Client: How does a small helical binder cover a site where exposed hydrophobic strands lie between a charged helix and a loose tail? The target is a RelE/StbE family addiction module toxin from Myroides odoratimimus.

Target sequence: MVEVIWSTIAITRVKEIHSYYKFKSQKAGDKIVQDFKAATNTLSQFPEMGTLEPTLADGSVNYRYILVRNIYKIIYFIEECTVFIITIWDCRQEKNYI

Starting minibinder, 66 residues: MTAKEVRKAMKLLAKVEKKLQKALDIVEKSGDSEENVRIAAAIERSIIHVETAMFLLELKLEKLEQ

Structure prediction before any mutation:
């Protein structure tokens, strides 16, 4: 099990996503939070399972992502047996350029 | 770096990110030409790199204030 650390930006993005689903219903809000929690647990168990994103590579950070509901990219990197979640990218934007 | 310098850099980068988001909005509203897709992709990569820098500064600030 590795530690998973969330950036302030990533936390803010999950809160915004939660609000979007909760506006539809309390149950939808609860479910999306459960999905992000499950994704976090998966990363703590299998930190290297995420897809490498070479278009972001700069030689100092090796970016990876996993998907939640095939909609949200959790973008992260690994350092010293710790997962650092940088941000959440919403692929439902009309263009997914990354 | 001092904690004051780290906070100043984070504030500047937050402004940069906001400007990049506005530029991305303009490009996305201009249509899906191959040229516009390339431009938007470059802006998106820039946003992610700025967010990474802000996170690394956030981690540095936490250590400085231990």
């Amino acid at each position: 099990m590795v530690e998973v650390i969330w950036s302030t930006i990533a936390i803010t993005r999950v809160k915004e996503i939660h609000s979007y689903y909760k506006f539809k219903s309390q149950k939808a809000g609860d479910k999306i939070v459960q999905d992000f929690k499950a994704a976090t647990n998966t990363l703590s168990q299998f930190p290297e399972m995420g897809t490498l994103e070479p278009t972001l590579a700069d030689g100092s950070v090796n970016y990876r992502y996993i998907l939640v509901r095939n909609i949200y990219k959790i973008i992260y990197f690994i350092e010293e047996c710790t997962v650092f979640i940088i941000t959440i990218w919403d692929c439902r934007q009309e263009k997914n350029y990354i | 770096m001092t904690a004051k310098e780290v906070r100043k850099a984070m504030k500047l980068l937050a402004k940069v990110e906001k400007k990049l988001q506005k530029a991305l909005d303009i490009v996305e509203k201009s249509g899906d030409s191959e040229e516009n897709v390339r431009i938007a992709a470059a802006i998106e990569r820039s946003i992610i790199h700025v967010e990474t820098a802000m996170f690394l500064l956030e981690l540095k600030l936490e250590k400085l204030e231990q």

Consultant: It has to bury greasy surface while giving nearby polar groups partners. The binder's second helix lies across the strands, with its Phe55 against target Trp6 and Phe84, its Glu51 paired with target Arg13, and its Glu44 at the target's tail. Every structure and outcome here is a computed prediction, and none comes from an experiment.

Client: The first round makes the binder edits Ile48Val and Leu59Trp. Is that a stronger binder, a weaker one, or no change?

Consultant: A much weaker one, by prediction. Valine keeps target Leu56, Tyr63 and Trp89 but trades Ile75 and Ile98 for Ile86. Tryptophan adds target Ile5 and Thr82 to Phe84, while several contacts with the tail disappear. The shorter valine may fill its hollow less well, though either edit could be responsible.

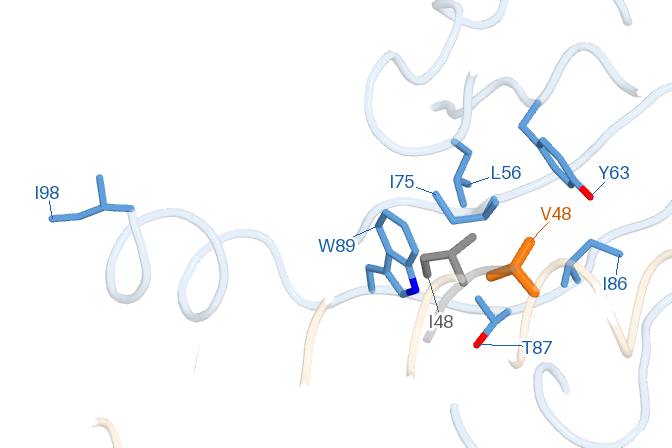
Ile48Val near target Leu56, Ile75 and Trp89, with the old side chain gray, the new one orange and target residues blue. These views use one predicted model apiece and draw its polar contacts as dashes; only those that persist from model to model count as bonds in the text.

Client: Do Glu51Leu and Leu59Phe reduce binding?

Consultant: Yes, they reduce predicted binding. Leucine still meets target Ile9 but cannot make glutamate's salt bridge to Arg13 or hydrogen bond to Thr87. Binder position 59 moves from target Phe84 to Glu80, and the pose shifts. Those polar bonds may help position the helix.

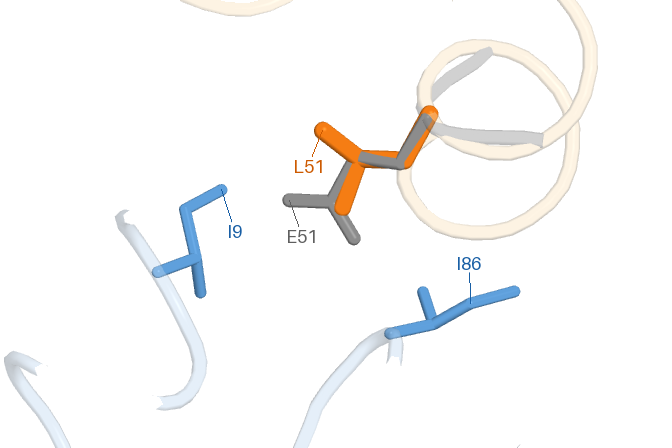
Glu51Leu near target Ile9 and Ile86, with the old binder laid onto the new pose.

Client: Would Ala41Gly with Glu44Asp be a gain or a loss?

Consultant: A predicted gain, and both edits carry forward into the best design so far. Both positions let go of target Tyr97, and aspartate keeps Trp89 but loses glutamate's hydrogen bonds to the tail's backbone. Contacts are only lost, so they don't explain the improvement.

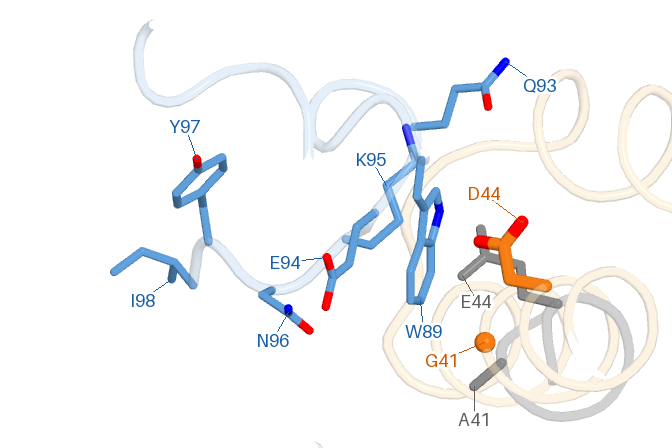
Glu44Asp and Ala41Gly with target Trp89 and Gln93 through Ile98.

Client: Sort Asp44Ser with Phe55Ile: stronger, weaker or unchanged?

Consultant: Predicted weaker than the best design so far. Serine leaves target Trp89. The phenylalanine ring spans target Ile5 to Ser7 and Phe84 to Ile86, whereas isoleucine reaches only Phe77 and Phe84. The binder moves, and its Glu51 parts from target Arg13. A broad ring probably covers these strands better.

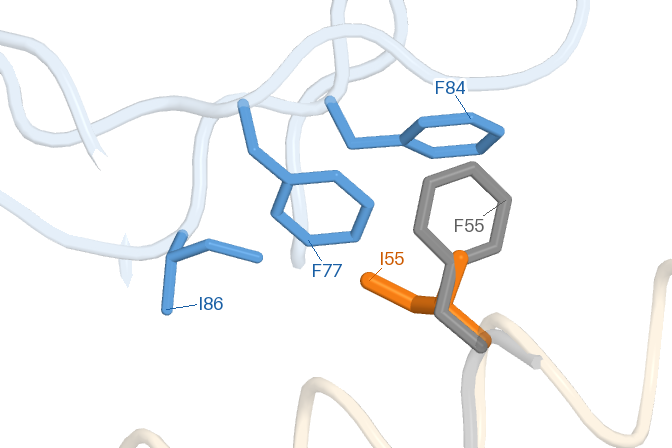
Phe55Ile near target Phe77, Phe84 and Ile86, with the old binder laid onto the new pose.

Client: Do Glu28Leu and Met54Trp reduce binding?

Consultant: Yes, computed binding falls. Glutamate only grazes target Gln93, while leucine rests on Tyr97. Tryptophan keeps methionine's contact with target Ile9 and adds Thr8. The extra packing doesn't account for the loss.

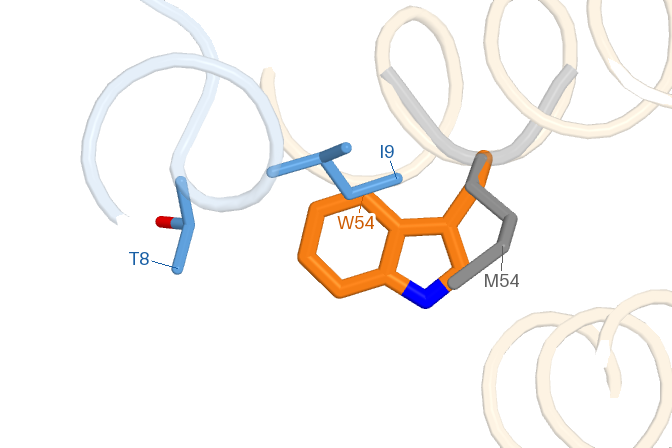
Met54Trp beside target Thr8 and Ile9.

Client: Would Glu51Arg with Met54Thr be a gain or a loss?

Consultant: A large predicted loss. Arginine gives up the bonds to target Arg13 and Thr87, threonine loses Ile9, and the binder settles differently. Putting a positive charge near target Arg13 plausibly turns attraction into repulsion.

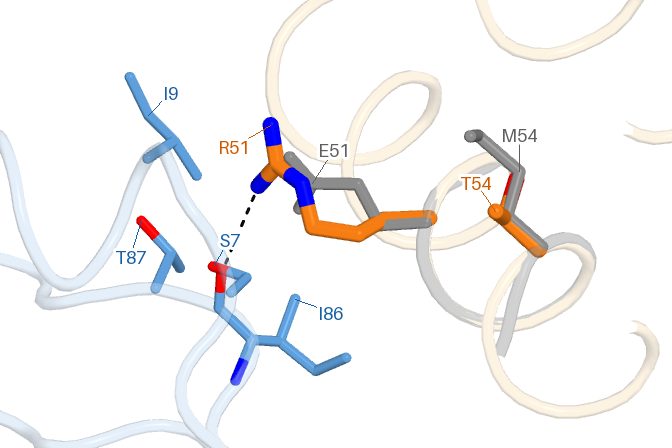
Glu51Arg and Met54Thr near target Ile9 and Thr87, with the old binder laid onto the new pose.

Client: Where do Ser33Gly and Val37Ile fall: stronger, weaker or unchanged?

Consultant: Weaker, as modelled. Binder loop position 33 has no lasting contact either way, and position 37 merely brushes target Tyr97 instead of Lys95. Binder Thr52 loses target Ile86, but other packing appears, so the contacts offer no clear cause.

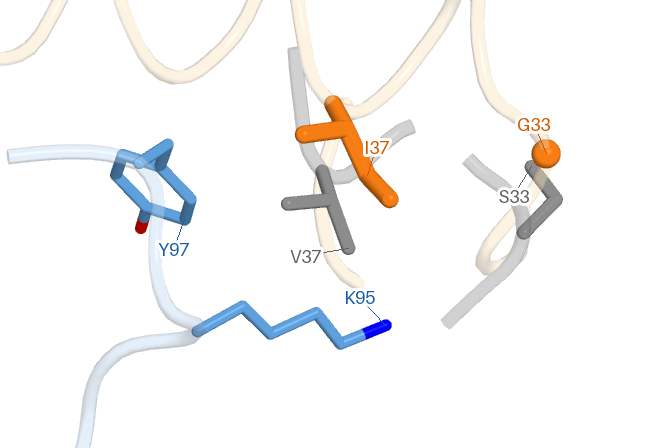
Val37Ile and Ser33Gly with target Lys95 and Tyr97.

Client: Do Glu17Ala and Ile48Val reduce binding?

Consultant: Yes, predicted binding drops sharply. Alanine removes a salt bridge to target Arg13, while valine retains Leu56 and Trp89 and adds Tyr63. The lost charge pair is the visible suspect, but both rounds containing Ile48Val fare very badly, so its missing methyl group may matter too.

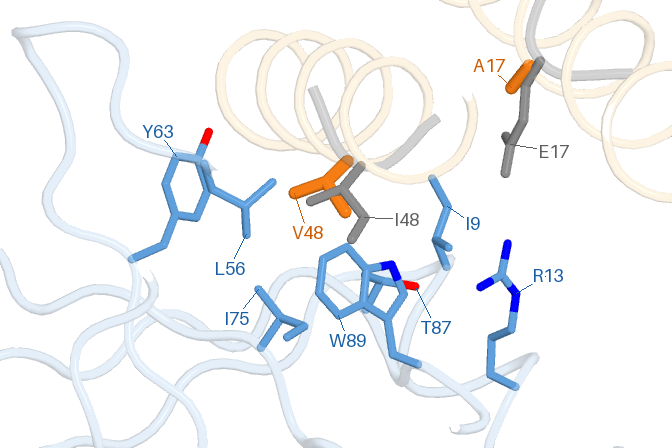
Ile48Val and Glu17Ala with target Arg13, Leu56, Tyr63 and Trp89.

Client: Would Asp32Gly with Phe55Asn be a gain or a loss?

Consultant: A large loss is expected. Glycine forfeits the salt bridge to target Lys95, asparagine keeps only Phe84 of the ring's partners, and the pose changes. A small polar amide seems a poor cover for that hydrophobic patch.

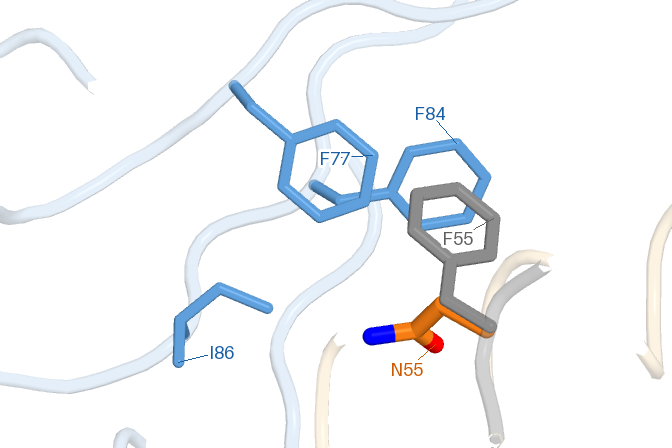
Phe55Asn near target Phe77, Phe84 and Ile86, with the old binder laid onto the new pose.

Client: Sort Glu51Arg with Leu59Gly: stronger, weaker or unchanged?

Consultant: Predicted far weaker, with no reliable placement from which to read new contacts. The edits remove the carboxylate that pairs with target Arg13 and the leucine that covers Phe84. Charge repulsion and a helix loosened by glycine are both plausible.

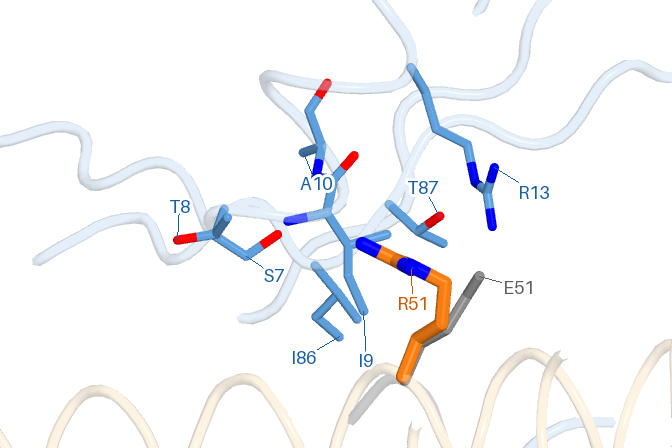
Glu51Arg near target Arg13 and Thr87, with the variant laid onto the earlier design's pose.

Client: Do Val37Leu and Asp44Trp reduce binding?

Consultant: No, they increase predicted binding, and both join the best design so far. Where aspartate meets only target Trp89, tryptophan also reaches Leu56, Glu94 and Tyr97. Valine just skims target Lys95, but leucine lies along Asn96, Tyr97 and Ile98, with a hydrogen bond between its backbone and that of Ile98. Binder Leu24 and Glu28 also engage target Tyr97. The large ring may help gather the tail against the binder, though the two edits share the credit.

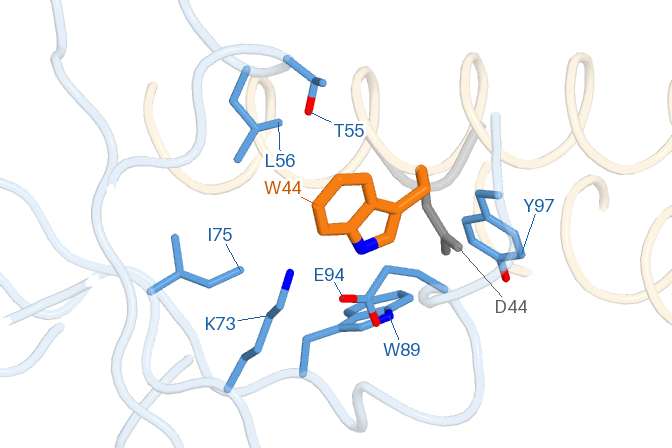
Asp44Trp among target Leu56, Trp89, Glu94 and Tyr97.

Client: Would Leu37Met with Arg45Tyr be a gain or a loss?

Consultant: A predicted loss. Methionine keeps target Asn96 and Tyr97, and tyrosine keeps Thr55 and Leu56, but both positions lose their hydrogen bonds to the Ile98 backbone. That suggests a looser hold on the tail's end.

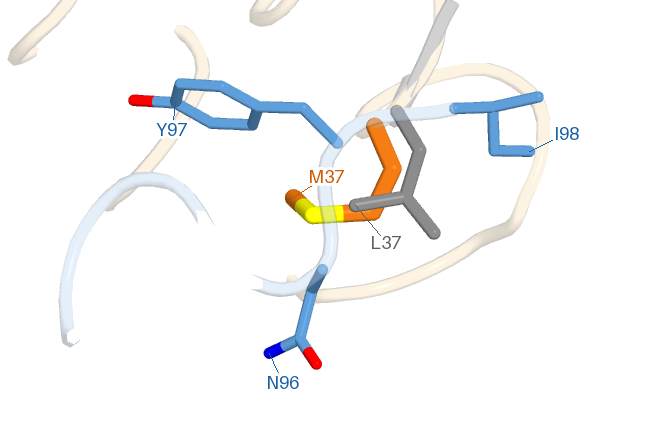
Leu37Met beside target Asn96, Tyr97 and Ile98.

Client: Is Leu37Ser with His49Lys stronger, weaker or unchanged?

Consultant: About unchanged in predicted binding, so neither is kept. Serine loses packing against target Asn96 and Tyr97, but holds Ile98 and hydrogen bonds to the Asn96 backbone. Lysine preserves histidine's bond to the target Leu56 backbone and adds a salt bridge to Asp58. New polar bonds may offset lost packing.

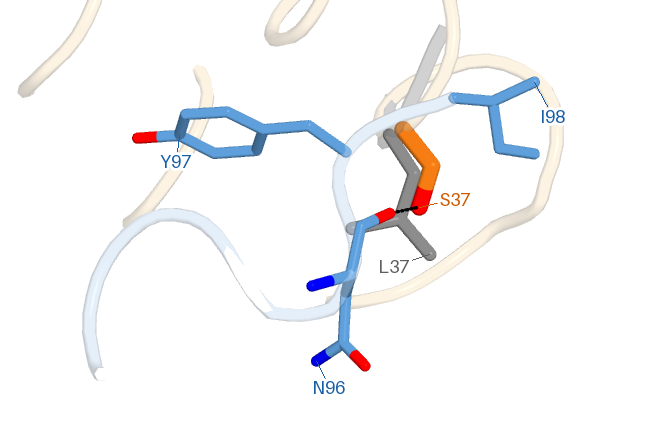
Leu37Ser beside target Asn96, Tyr97 and Ile98.

Client: Do Glu51Lys and Glu58Arg reduce binding?

Consultant: Yes, modelled binding falls greatly, and the binder's position becomes uncertain. One glutamate normally bonds to target Arg13 and Thr87, the other to the side chain and backbone of Thr8. Reversing both charges probably disrupts these pairings, consistent with the earlier arginines at binder position 51.

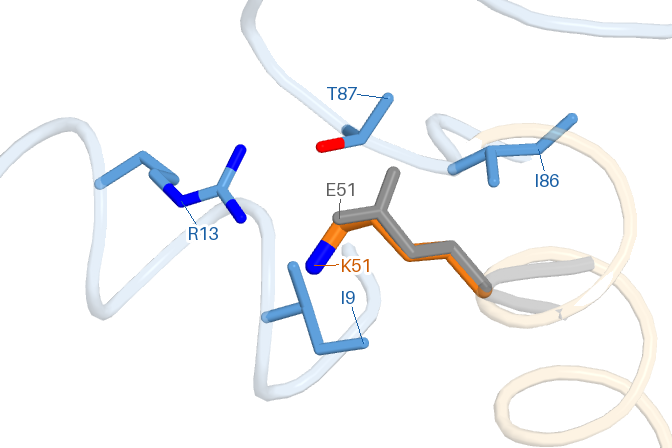
Glu51Lys near target Arg13 and Thr87, with the variant laid onto the earlier design's pose.

Client: Would Leu37Tyr with Ala40Gln be a gain or a loss?

Consultant: Neither, by prediction, so the best design so far stands. Tyrosine loses target Tyr97 but retains Asn96 and the backbone bond to Ile98. Glutamine rests on target Tyr97 as alanine does. Binder position 37 may accept varied side chains while that backbone bond survives.

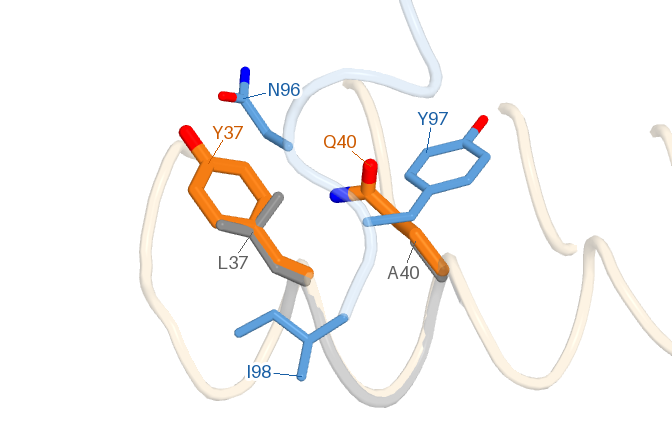
Leu37Tyr and Ala40Gln beside target Asn96, Tyr97 and Ile98.

Client: Sort Arg45Gly with Ile47Met: stronger, weaker or unchanged?

Consultant: Weaker, as computed. Glycine loses target Thr55 and the bond to Ile98 and hardly reaches Leu56, while methionine keeps isoleucine's contact with Trp89. Binder Leu37 also slips off target Asn96 and Tyr97. Losing arginine looks the likelier cause, though it isn't tested alone.

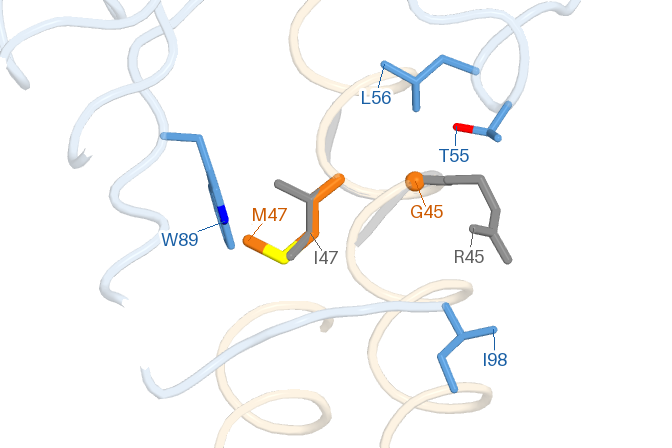
Arg45Gly and Ile47Met with target Thr55, Leu56, Trp89 and Ile98.

Client: Do His49Phe and Glu58Lys reduce binding?

Consultant: Yes, the predicted reduction is large. Phenylalanine lies against target Leu56 and Tyr63 but cannot donate histidine's hydrogen bond to the Leu56 backbone. Lysine loses the hydrogen bonds to target Thr8. Packing apparently cannot make up for these polar links.

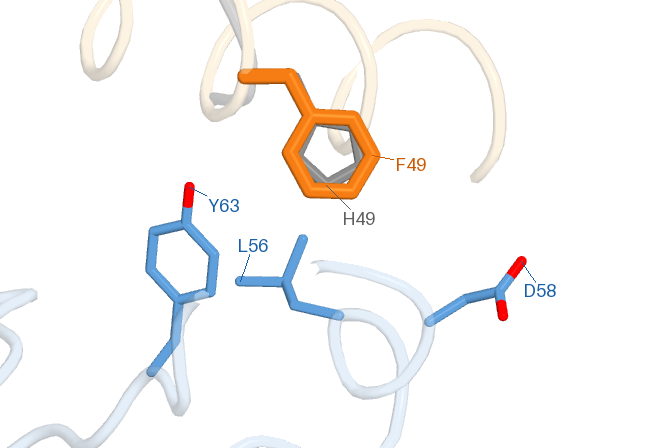
His49Phe near target Leu56, Asp58 and Tyr63.

Client: Would Glu34Asp with Trp44Phe be a gain or a loss?

Consultant: Neither: expected binding holds, and the edits aren't adopted. Aspartate still touches target Ile98. Phenylalanine loses target Leu56 but keeps Trp89, Glu94 and Tyr97, so a smaller aromatic ring seems sufficient.

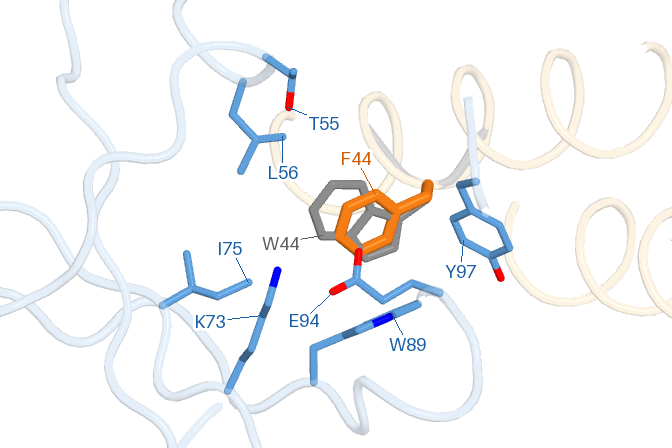
Trp44Phe among target Leu56, Trp89, Glu94 and Tyr97.

Client: Which design is best overall?

Consultant: The one carrying Val37Leu, Ala41Gly and Glu44Trp, the last reached through aspartate. It is predicted to bind far better than the start, with a confidently modelled interface.

Final sequence: MTAKEVRKAMKLLAKVEKKLQKALDIVEKSGDSEENLRIAGAIWRSIIHVETAMFLLELKLEKLEQ

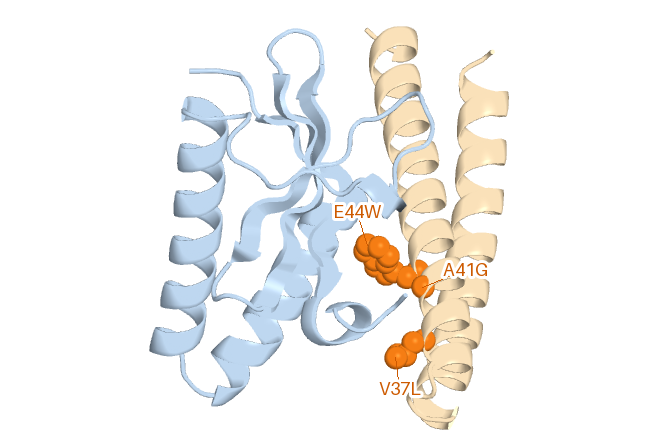
The final complex, with the target pale blue, the binder pale orange and side chains that differ from the start as orange spheres.

Client: What does this target want from a binder?

Consultant: The edits come in pairs, so individual roles are inferred. The predictions favor a hydrophobic core on the binder: a broad ring at 55 over the target's strands, isoleucine at 48 against target Leu56, Tyr63 and Ile75, and an aromatic at 44 against target Trp89 and Tyr97.

Around that core, they favor binder Glu51 and Glu17 facing target Arg13, binder Glu58 bonding to target Thr8, and a donor such as histidine or lysine at 49 for the target Leu56 backbone. Binder Arg45 and the backbone at 37 hold target Ile98, leaving some freedom in the side chain at 37.

They disfavor positive charge at binder positions 51 and 58, smaller nonaromatic residues at 55, valine at 48, and trading hydrogen bonds for hydrophobic bulk.